# Substitutions in a minibinder against an actinomycete glyoxalase

The target is a glyoxalase from Actinomycetes, possibly a single domain of it.

Target sequence: MSDGITMLFVETHNWGKTAKFLQRVGFSLDFETDHNSGQLSNGDGAPVFVAEVPESQEPRMGVVVAVPDESVDAELDVVTPFEDTHYGTREMTVRDPDGRTWILRAPK

Starting binder: SKEREKIKKELLEAIKNAKDSGEKSQLAMQLYLFIKDVGKIKGVDIKSLVAVLKKGKIILTMDEKVYEFVYENILKDSEELFKEANIEVKVVD

This is the structural model for those sequences.
């Protein structure tokens, strides 16, 4: 079924400022992409993936759930079907009953 | 140690042959984790290590103390493989 919540996903209007904020809070930078995004972590705790979004888009936070493959329950309310990300994963976006967005990440 | 050398070589070959930036990003993270695991096995905390993907190149940044450890345990017998995989190692403070 799923391996549970694997990380938090954080949208931002400014990658650099958000990454610095997280570093001041106690996270360390693990990985930075060439798309104004990257991963920060704090030892064994859940990592945070931060991605820049356009100014016209309200930045959100969500959870990433690891799933074993792309064969997911057909009853899920799909916002975006599985697609490749610029950071090398396969991710689907679904909506919960309260309209919140969740990311399902499958192995590539 | 033989198993770790095999894993390192397979990872470097995969990075060399990566087809796009998404695949290279995943492999860069695997390389990052491999190096962290070597540190764990040897009782060294590799906190200053960062993997950066920039224009198809993987850049590993680290402080001088971590570099000395990484060189002795990972790089010195594989420098050509790292070069062939377009991986740069930079010491930063």
């Amino acid at each position: 079924m799923s391996d549970g919540i694997t990380m938090l996903f954080v949208e931002t209007h400014n990658w650099g400022k958000t990454a610095k904020f997280l570093q001041r809070v106690g996270f360390s930078l693990d990985f930075e992409t060439d798309h104004n995004s990257g991963q920060l972590s704090n030892g064994d705790g859940a990592p945070v993936f931060v991605a820049e979004v356009p100014e016209s888009q309200e930045p959100r936070m969500g959870v990433v759930v690891a799933v074993p493959d792309e064969s997911v329950d057909a009853e899920l309310d799909v916002v975006t079907p599985f697609e490749d990300t610029h950071y090398g994963t396969r991710e689907m976006t679904v909506r919960d009953p309260d309209g919140r967005t969740w990311i399902l990440r499958a192995p590539k | 140690s033989k198993e770790r050398e095999k894993i390192k070589k397979e990872l470097l070959e995969a990075i060399k042959n990566a087809k796009d930036s998404g695949e290279k990003s995943q492999l860069a993270m695997q390389l990052y984790l491999f190096i962290k695991d070597v540190g764990k096995i040897k009782g060294v905390d590799i906190k200053s290590l960062v993997a950066v993907l920039k224009k198809g190149k993987i850049i590993l940044t680290m402080d001088e103390k971590v570099y000395e450890f990484v060189y002795e345990n990972i790089l010195k017998d594989s420098e050509e493989l790292f070069k062939e995989a377009n991986i740069e190692v930079k010491v930063v403070d």

Structures and binding outcomes here are all predictions, with nothing measured.

## Helix 2 and strand 1

Design 1 changes the starting binder by p.Tyr32Trp + p.Leu33Tyr + p.Ala51Leu, and predicted binding is much stronger. The pose shifts, and all three new side chains pack on target Phe31. Binder Trp32 hydrogen-bonds to the backbone of target Asp30, while Tyr33, replacing a leucine with no steady contact, bonds to target Gln39. Burying the exposed phenyl ring probably outweighs a lost bond to target Tyr87. This becomes the parent.

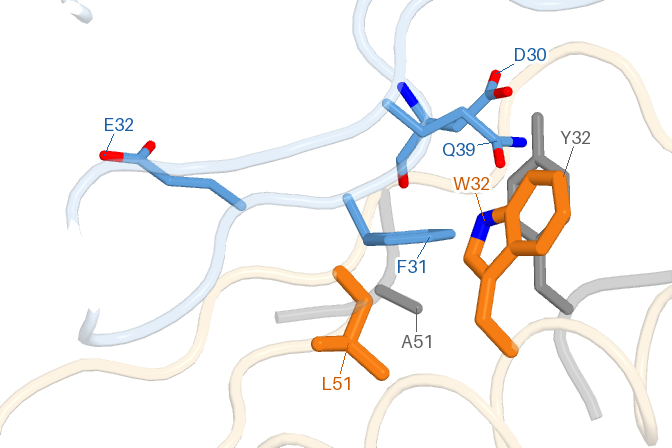
Binder p.Ala51Leu and p.Tyr32Trp beside target Asp30, Phe31, Glu32 and Gln39, with old side chains gray, new ones orange and target residues blue. Throughout, dashed lines are the polar contacts of just the one model drawn; the description keeps to bonds found in a majority of the models.

Design 2, p.Leu53Met + p.Lys55Phe + p.Gly56Ile, is far less likely to bind, by the model. Binder Leu53 had paired its backbone with target Glu32, and the other two residues grazed target Asp34. Greasy side chains may suit that acidic spot poorly, but no reliable pose emerges to confirm it.

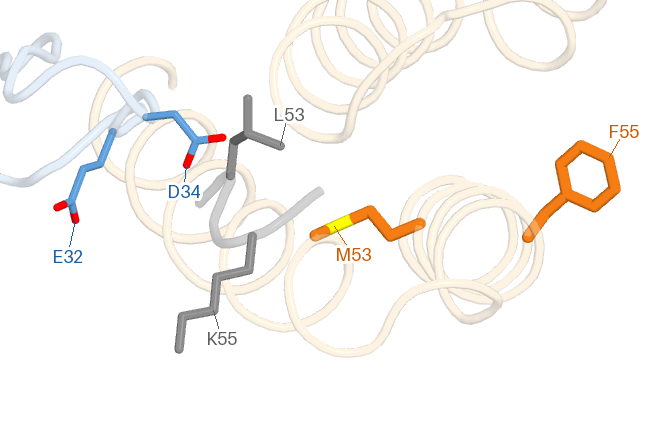
p.Leu53Met and p.Lys55Phe laid onto the parent's pose, near target Glu32 and Asp34.

Design 3, p.Gln26Asn + p.Val52His, is predicted to strengthen binding. Binder Asn26 packs on target Gly88, which glutamine only brushed. Binder His52 gives target Glu32 a hydrogen-bond partner, as valine could not. Salt bridges also appear with target Lys108 and Asp44, so the credit is hard to assign. Both substitutions pass into the new parent.

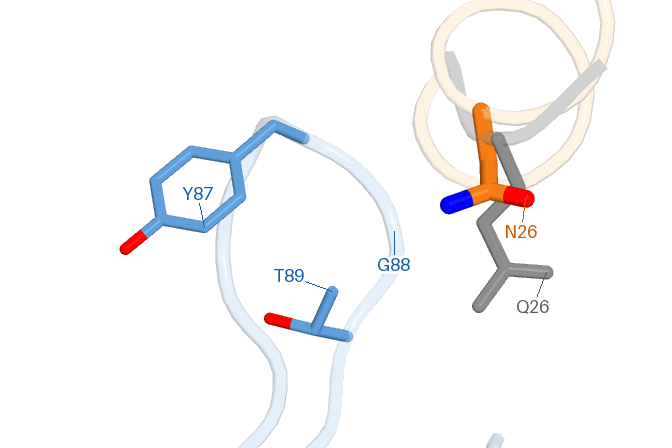
p.Gln26Asn by target Tyr87, Gly88 and Thr89, with the old binder laid onto the new pose.

With p.Ser25Asp + p.His52Thr, design 4 has weaker predicted binding. Binder Thr52 rests on target Glu32 without histidine's hydrogen bond, perhaps because it is too short. Binder Asp25 finds no steady partner where serine made slight contact, and the bridge to target Lys108 goes.

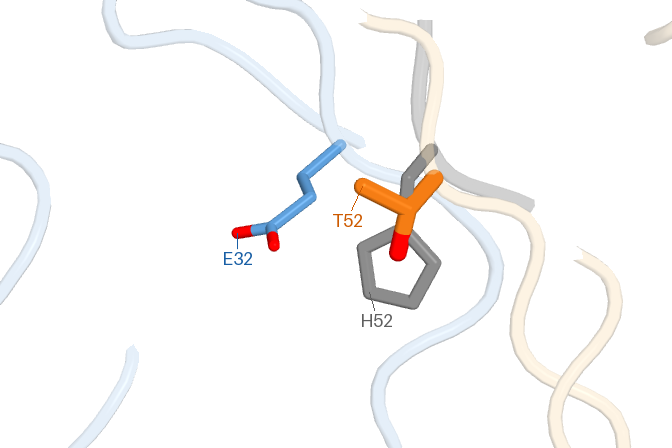
p.His52Thr next to target Glu32.

In design 5, p.Leu51Lys + p.Leu53Ala + p.Lys55Arg is expected to hurt badly. The model finds no dependable pose. The parent's leucines pair with the target's backbone and cover its Phe31 and Thr33, so the loss of their nonpolar surface is a plausible cause.

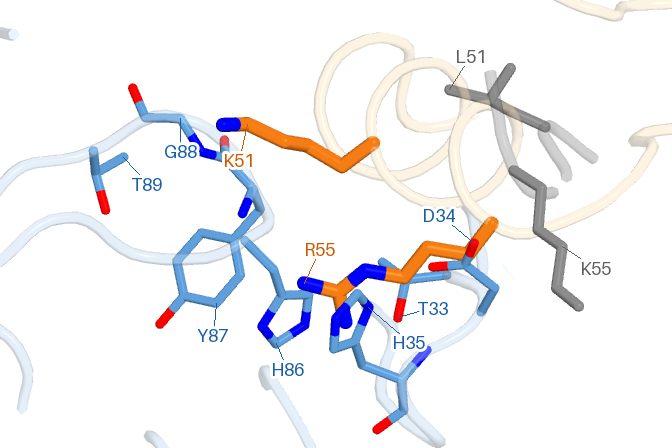
p.Leu51Lys and p.Lys55Arg laid onto the parent's pose, with target Thr33 to His35 and His86 to Thr89.

Design 6, p.Asn26Arg + p.Leu49His + p.Val50Asn, is predicted to diminish binding sharply. Its placement is uncertain. In the parent, binder Asn26 sits against target Gly88, while Leu49 and Val50 lie by target Leu29. A long arginine or the newly polar pair could be responsible.

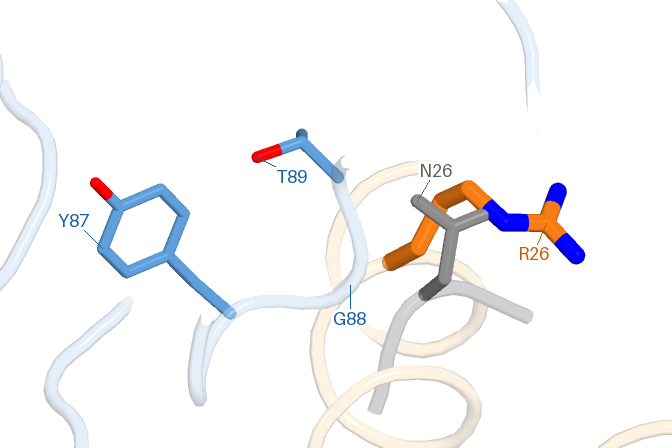
p.Asn26Arg near target Tyr87, Gly88 and Thr89.

## The target's histidine loops and Phe31

Design 7, p.Gly22Leu + p.Ser25Asp + p.Leu53Val, is predicted to boost binding. Binder Leu22 packs on target His35 and His86, using a side chain that glycine lacked. Binder Asp25 now hydrogen-bonds to target His35 and the Asp34 backbone. Binder Val53 gives up a backbone bond to target Asp34 but packs on it and Thr33.

The binder's Ser21 and Asn26 also gain bonds, to target His35 and the His86 backbone respectively, while the salt bridges from design 3 disappear. Asp25 had no steady partner in design 4, so its role seems to depend on its neighbors. This is the new parent.

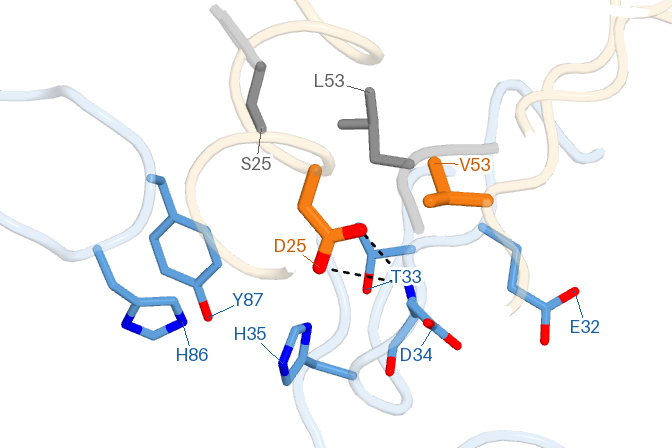
p.Leu53Val and p.Ser25Asp with target Glu32 to His35, His86 and Tyr87.

Design 8 carries p.Met29Tyr + p.Val91Ile, and predicted binding is far weaker. Binder Met29 had touched target Phe31, Phe49 and Tyr87, whereas tyrosine keeps only Phe31. Binder position 91 has no steady contact either way, which suggests that a rigid ring fits this aromatic cluster less well than flexible methionine.

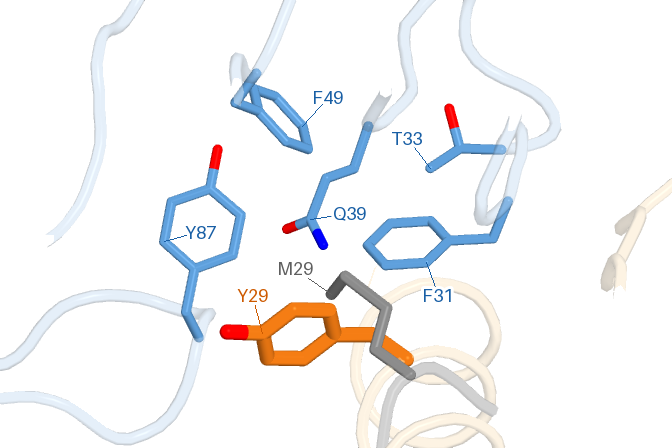
p.Met29Tyr among target Phe31, Phe49 and Tyr87.

For design 9, p.Asp25Tyr + p.Trp32Lys + p.Lys54Glu is predicted to weaken binding greatly. No convincing complex forms. The set removes both the binder carboxylate at target His35 and the indole over target Phe31, and puts an acid near target Asp34. Any of these could contribute.

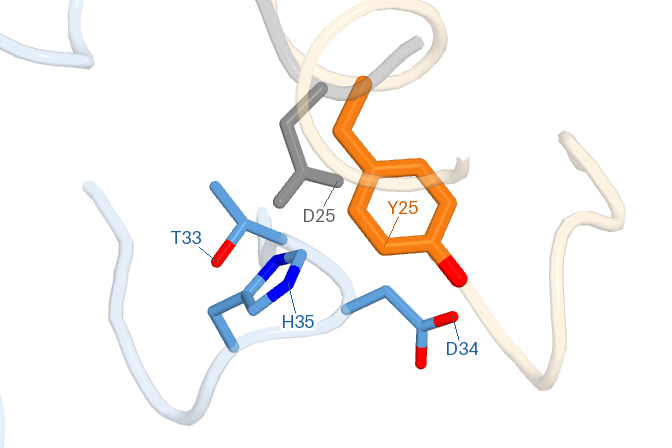
p.Asp25Tyr laid onto the parent's pose, by target Thr33, Asp34 and His35.

Design 10, p.Ser21Gly + p.Val50Ala + p.Leu51Phe, is much less likely to bind, by the model. The smaller binder residues lose the hydrogen bond to target His35 and the packing on target Leu29. Binder Phe51 keeps leucine's contacts, but binder Tyr33 no longer packs on target Phe31, possibly through crowding.

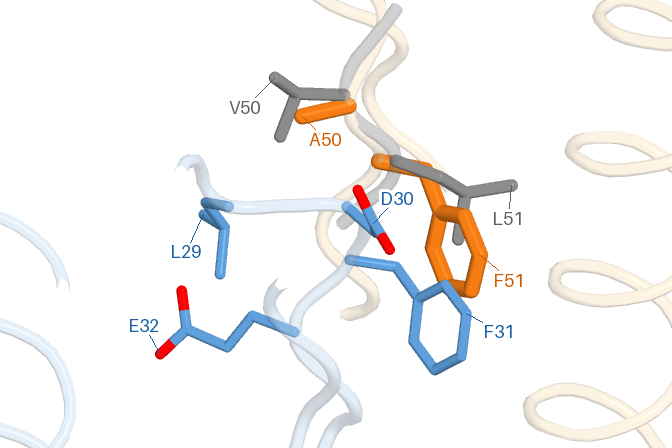
p.Leu51Phe and p.Val50Ala along target Leu29 to Glu32.

Design 11, p.Trp32Tyr + p.Tyr33Gln + p.Val53Leu, is expected to hurt considerably. Binder Tyr32 holds target Asp30 but misses Phe31, and binder Gln33 loses both target Phe31 and Gln39. Although binder Leu53 regains the backbone bond to target Asp34, the pose shifts and contacts with target His35 are lost. Strand pairing alone seems insufficient.

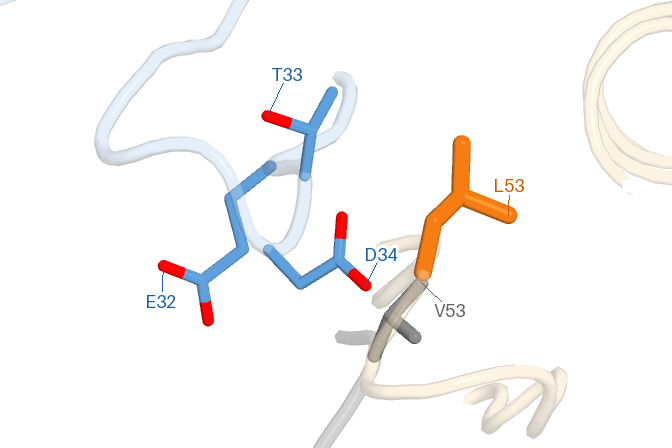
p.Val53Leu beside target Glu32, Thr33 and Asp34.

After p.Ser21Glu + p.Met29Tyr + p.Lys54Met in design 12, predicted binding is much weaker. This time binder Tyr29 reaches target Tyr87, Gly88 and the His86 backbone, yet again misses target Phe49. Binder Glu21 loses serine's bond to target His35, and binder Leu22 leaves both histidines. The new contacts apparently fail to compensate.

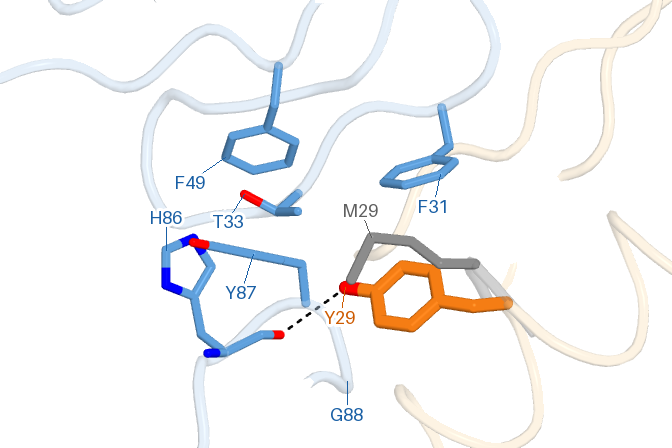
p.Met29Tyr with target Phe31, Phe49 and His86 to Gly88.

Design 13, p.Trp32Lys + p.His52Lys, is predicted to diminish binding severely. Lysines might seem natural partners for target Asp30 and Glu32, but the model cannot place this binder with confidence. Charge probably cannot replace tryptophan's broad cover of target Phe31, though the loss of binder His52 may also count.

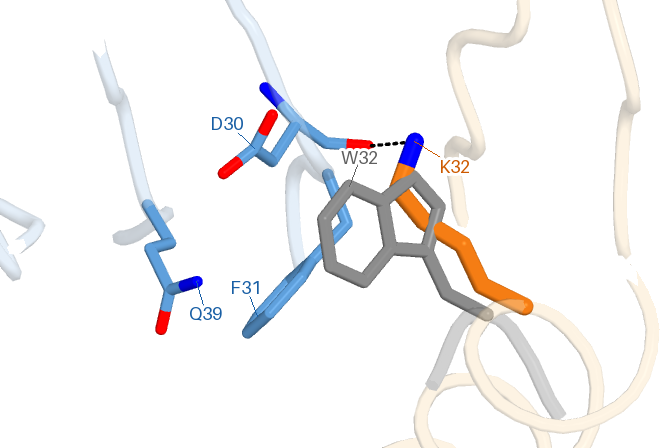
p.Trp32Lys near target Asp30, Phe31 and Gln39.

## The paired strands and their flanks

Design 14, p.Asn26Arg + p.Leu51Tyr + p.Val53Thr, is far less likely to bind, by the model. Binder Arg26 packs on target His86 without asparagine's backbone bond, while binder Thr53 adds a backbone bond to target Asp34. As in design 10, a ring at binder position 51 coincides with Tyr33 losing its packing on target Phe31.

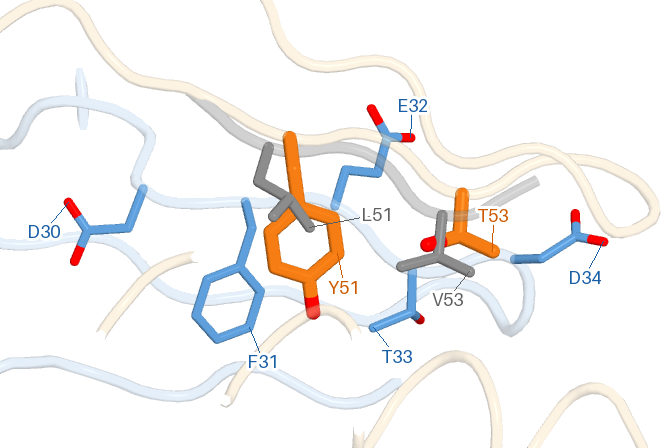
p.Leu51Tyr and p.Val53Thr along target Asp30 to Asp34.

In design 15, p.Leu49Phe + p.Val53Thr + p.Lys55Leu is predicted to weaken binding. Binder Thr53 trades valine's packing on target Thr33 and Asp34 for a hydrogen bond, perhaps a poor exchange. Binder Phe49 stays peripheral, and Leu55 keeps the backbone bond to target Asp34 but removes a positive charge near it.

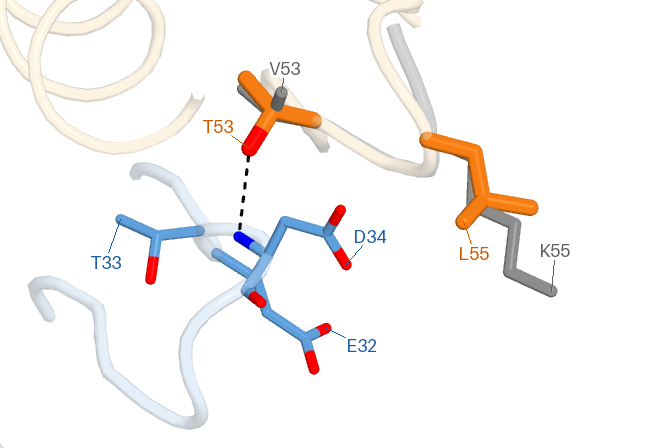
p.Val53Thr and p.Lys55Leu by target Glu32, Thr33 and Asp34.

Design 16, p.Asn26Asp + p.Leu49Asn + p.Lys54Glu, is expected to hurt. Binder Asp26 lacks asparagine's amide donor, and loses the bond to the target's His86 backbone and the packing on its Tyr87. The other two residues only skim the target, though added negative charge may be unwelcome on so acidic a surface.

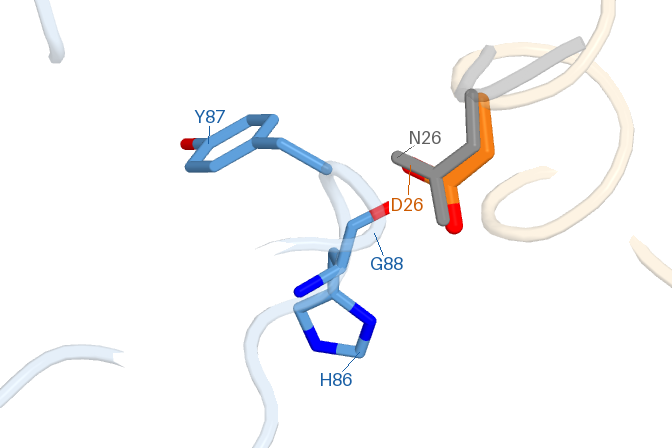
p.Asn26Asp beside target His86, Tyr87 and Gly88.

With p.Val50Leu + p.Leu51Phe, design 17 shows far weaker predicted binding. Both positions keep their contacts, but binder Val53 lifts off target Thr33, and binder Tyr33 again loses target Phe31. The recurrence suggests that an aromatic residue at 51 competes with Tyr33 for space.

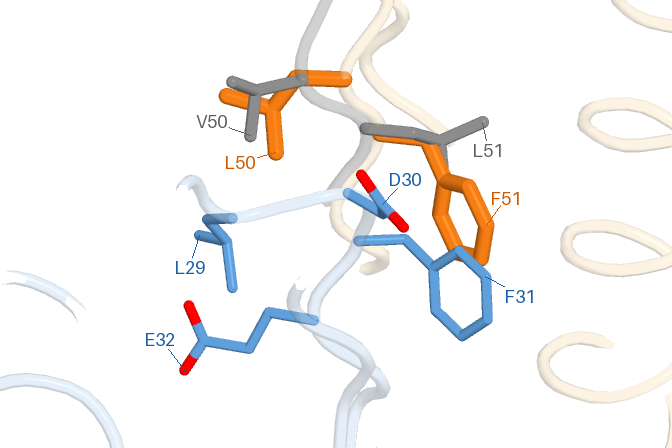
p.Leu51Phe and p.Val50Leu along target Leu29 to Glu32.

Design 18, p.Leu22Phe + p.Asn26Ile + p.Val50Lys, leaves predicted binding about the same. Binder Phe22 keeps target His35 but not His86, which binder Ile26 now packs on in place of asparagine's hydrogen bond. Binder Lys50 only grazes target Leu29. These positions appear to have some latitude, and the parent stays.

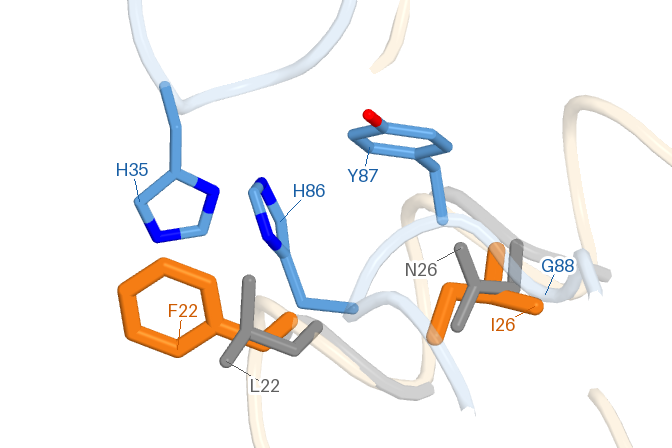
p.Asn26Ile and p.Leu22Phe with target His35 and His86 to Gly88.

Design 19, p.Tyr33Asn + p.Leu51Ser + p.His52Ala, is predicted to diminish binding steeply. Binder Asn33 reaches neither target Phe31 nor Gln39, and binder Ala52 cannot hydrogen-bond to target Glu32. Binder Ser51 retains the backbone pairing but offers target Phe31 less nonpolar surface. Smaller side chains probably leave the interface underfilled.

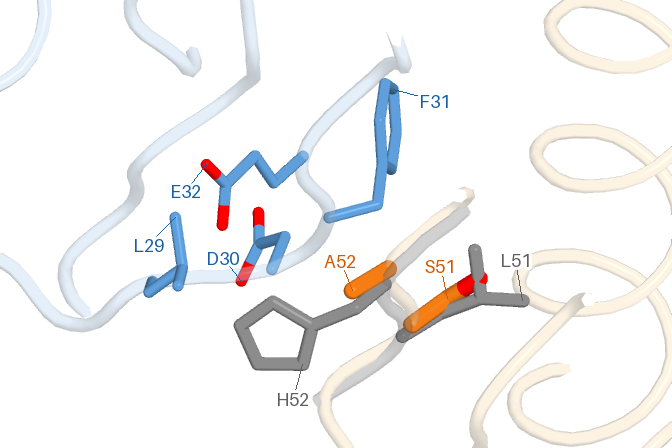
p.Leu51Ser and p.His52Ala along target Leu29 to Glu32.

## The interface as a whole

Design 7 is the best overall, combining its substitutions with those of designs 1 and 3. Its interface is confidently modelled, and predicted binding is much stronger than at the start.

Final binder: SKEREKIKKELLEAIKNAKDSLEKDNLAMQLWYFIKDVGKIKGVDIKSLVLHVKKGKIILTMDEKVYEFVYENILKDSEELFKEANIEVKVVD

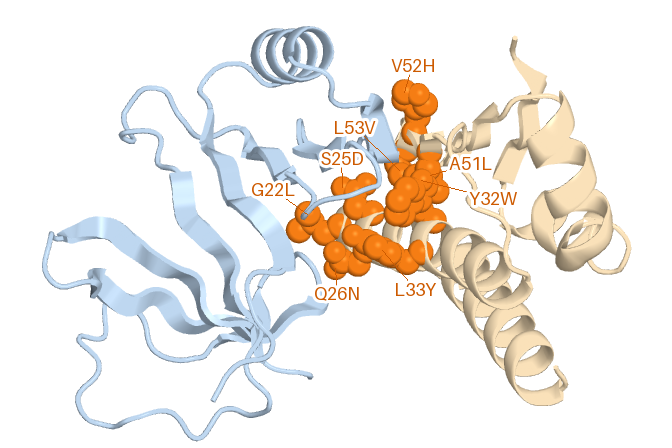
The final complex, with the target pale blue, the binder pale orange and side chains that differ from the start as orange spheres.

The predictions favor a binder that surrounds target Phe31 with large, mostly nonpolar side chains. Binder Trp32 and Tyr33 do this while hydrogen-bonding to the target's Asp30 backbone and Gln39, respectively. Flexible Met29 extends the packing to target Phe49 and Tyr87, and aliphatic Leu51 appears to leave room for Tyr33.

They also favor a binder strand paired with the target's backbone at Asp30 and Glu32, with a donor such as His52 for target Glu32 and a compact nonpolar Val53 against target Thr33 and Asp34. Target His35 suits the short polar binder residues Ser21 and Asp25, with a hydrophobic residue at 22. Binder positions 26 and 50 seem more permissive.

The modelled results argue against lysine at binder position 32, small polar residues at 33, aromatic rings at 29 or 51, and acids at 26 or 54. Every substitution was tried in combination, so these preferences remain inferences, firmest where a pattern recurs.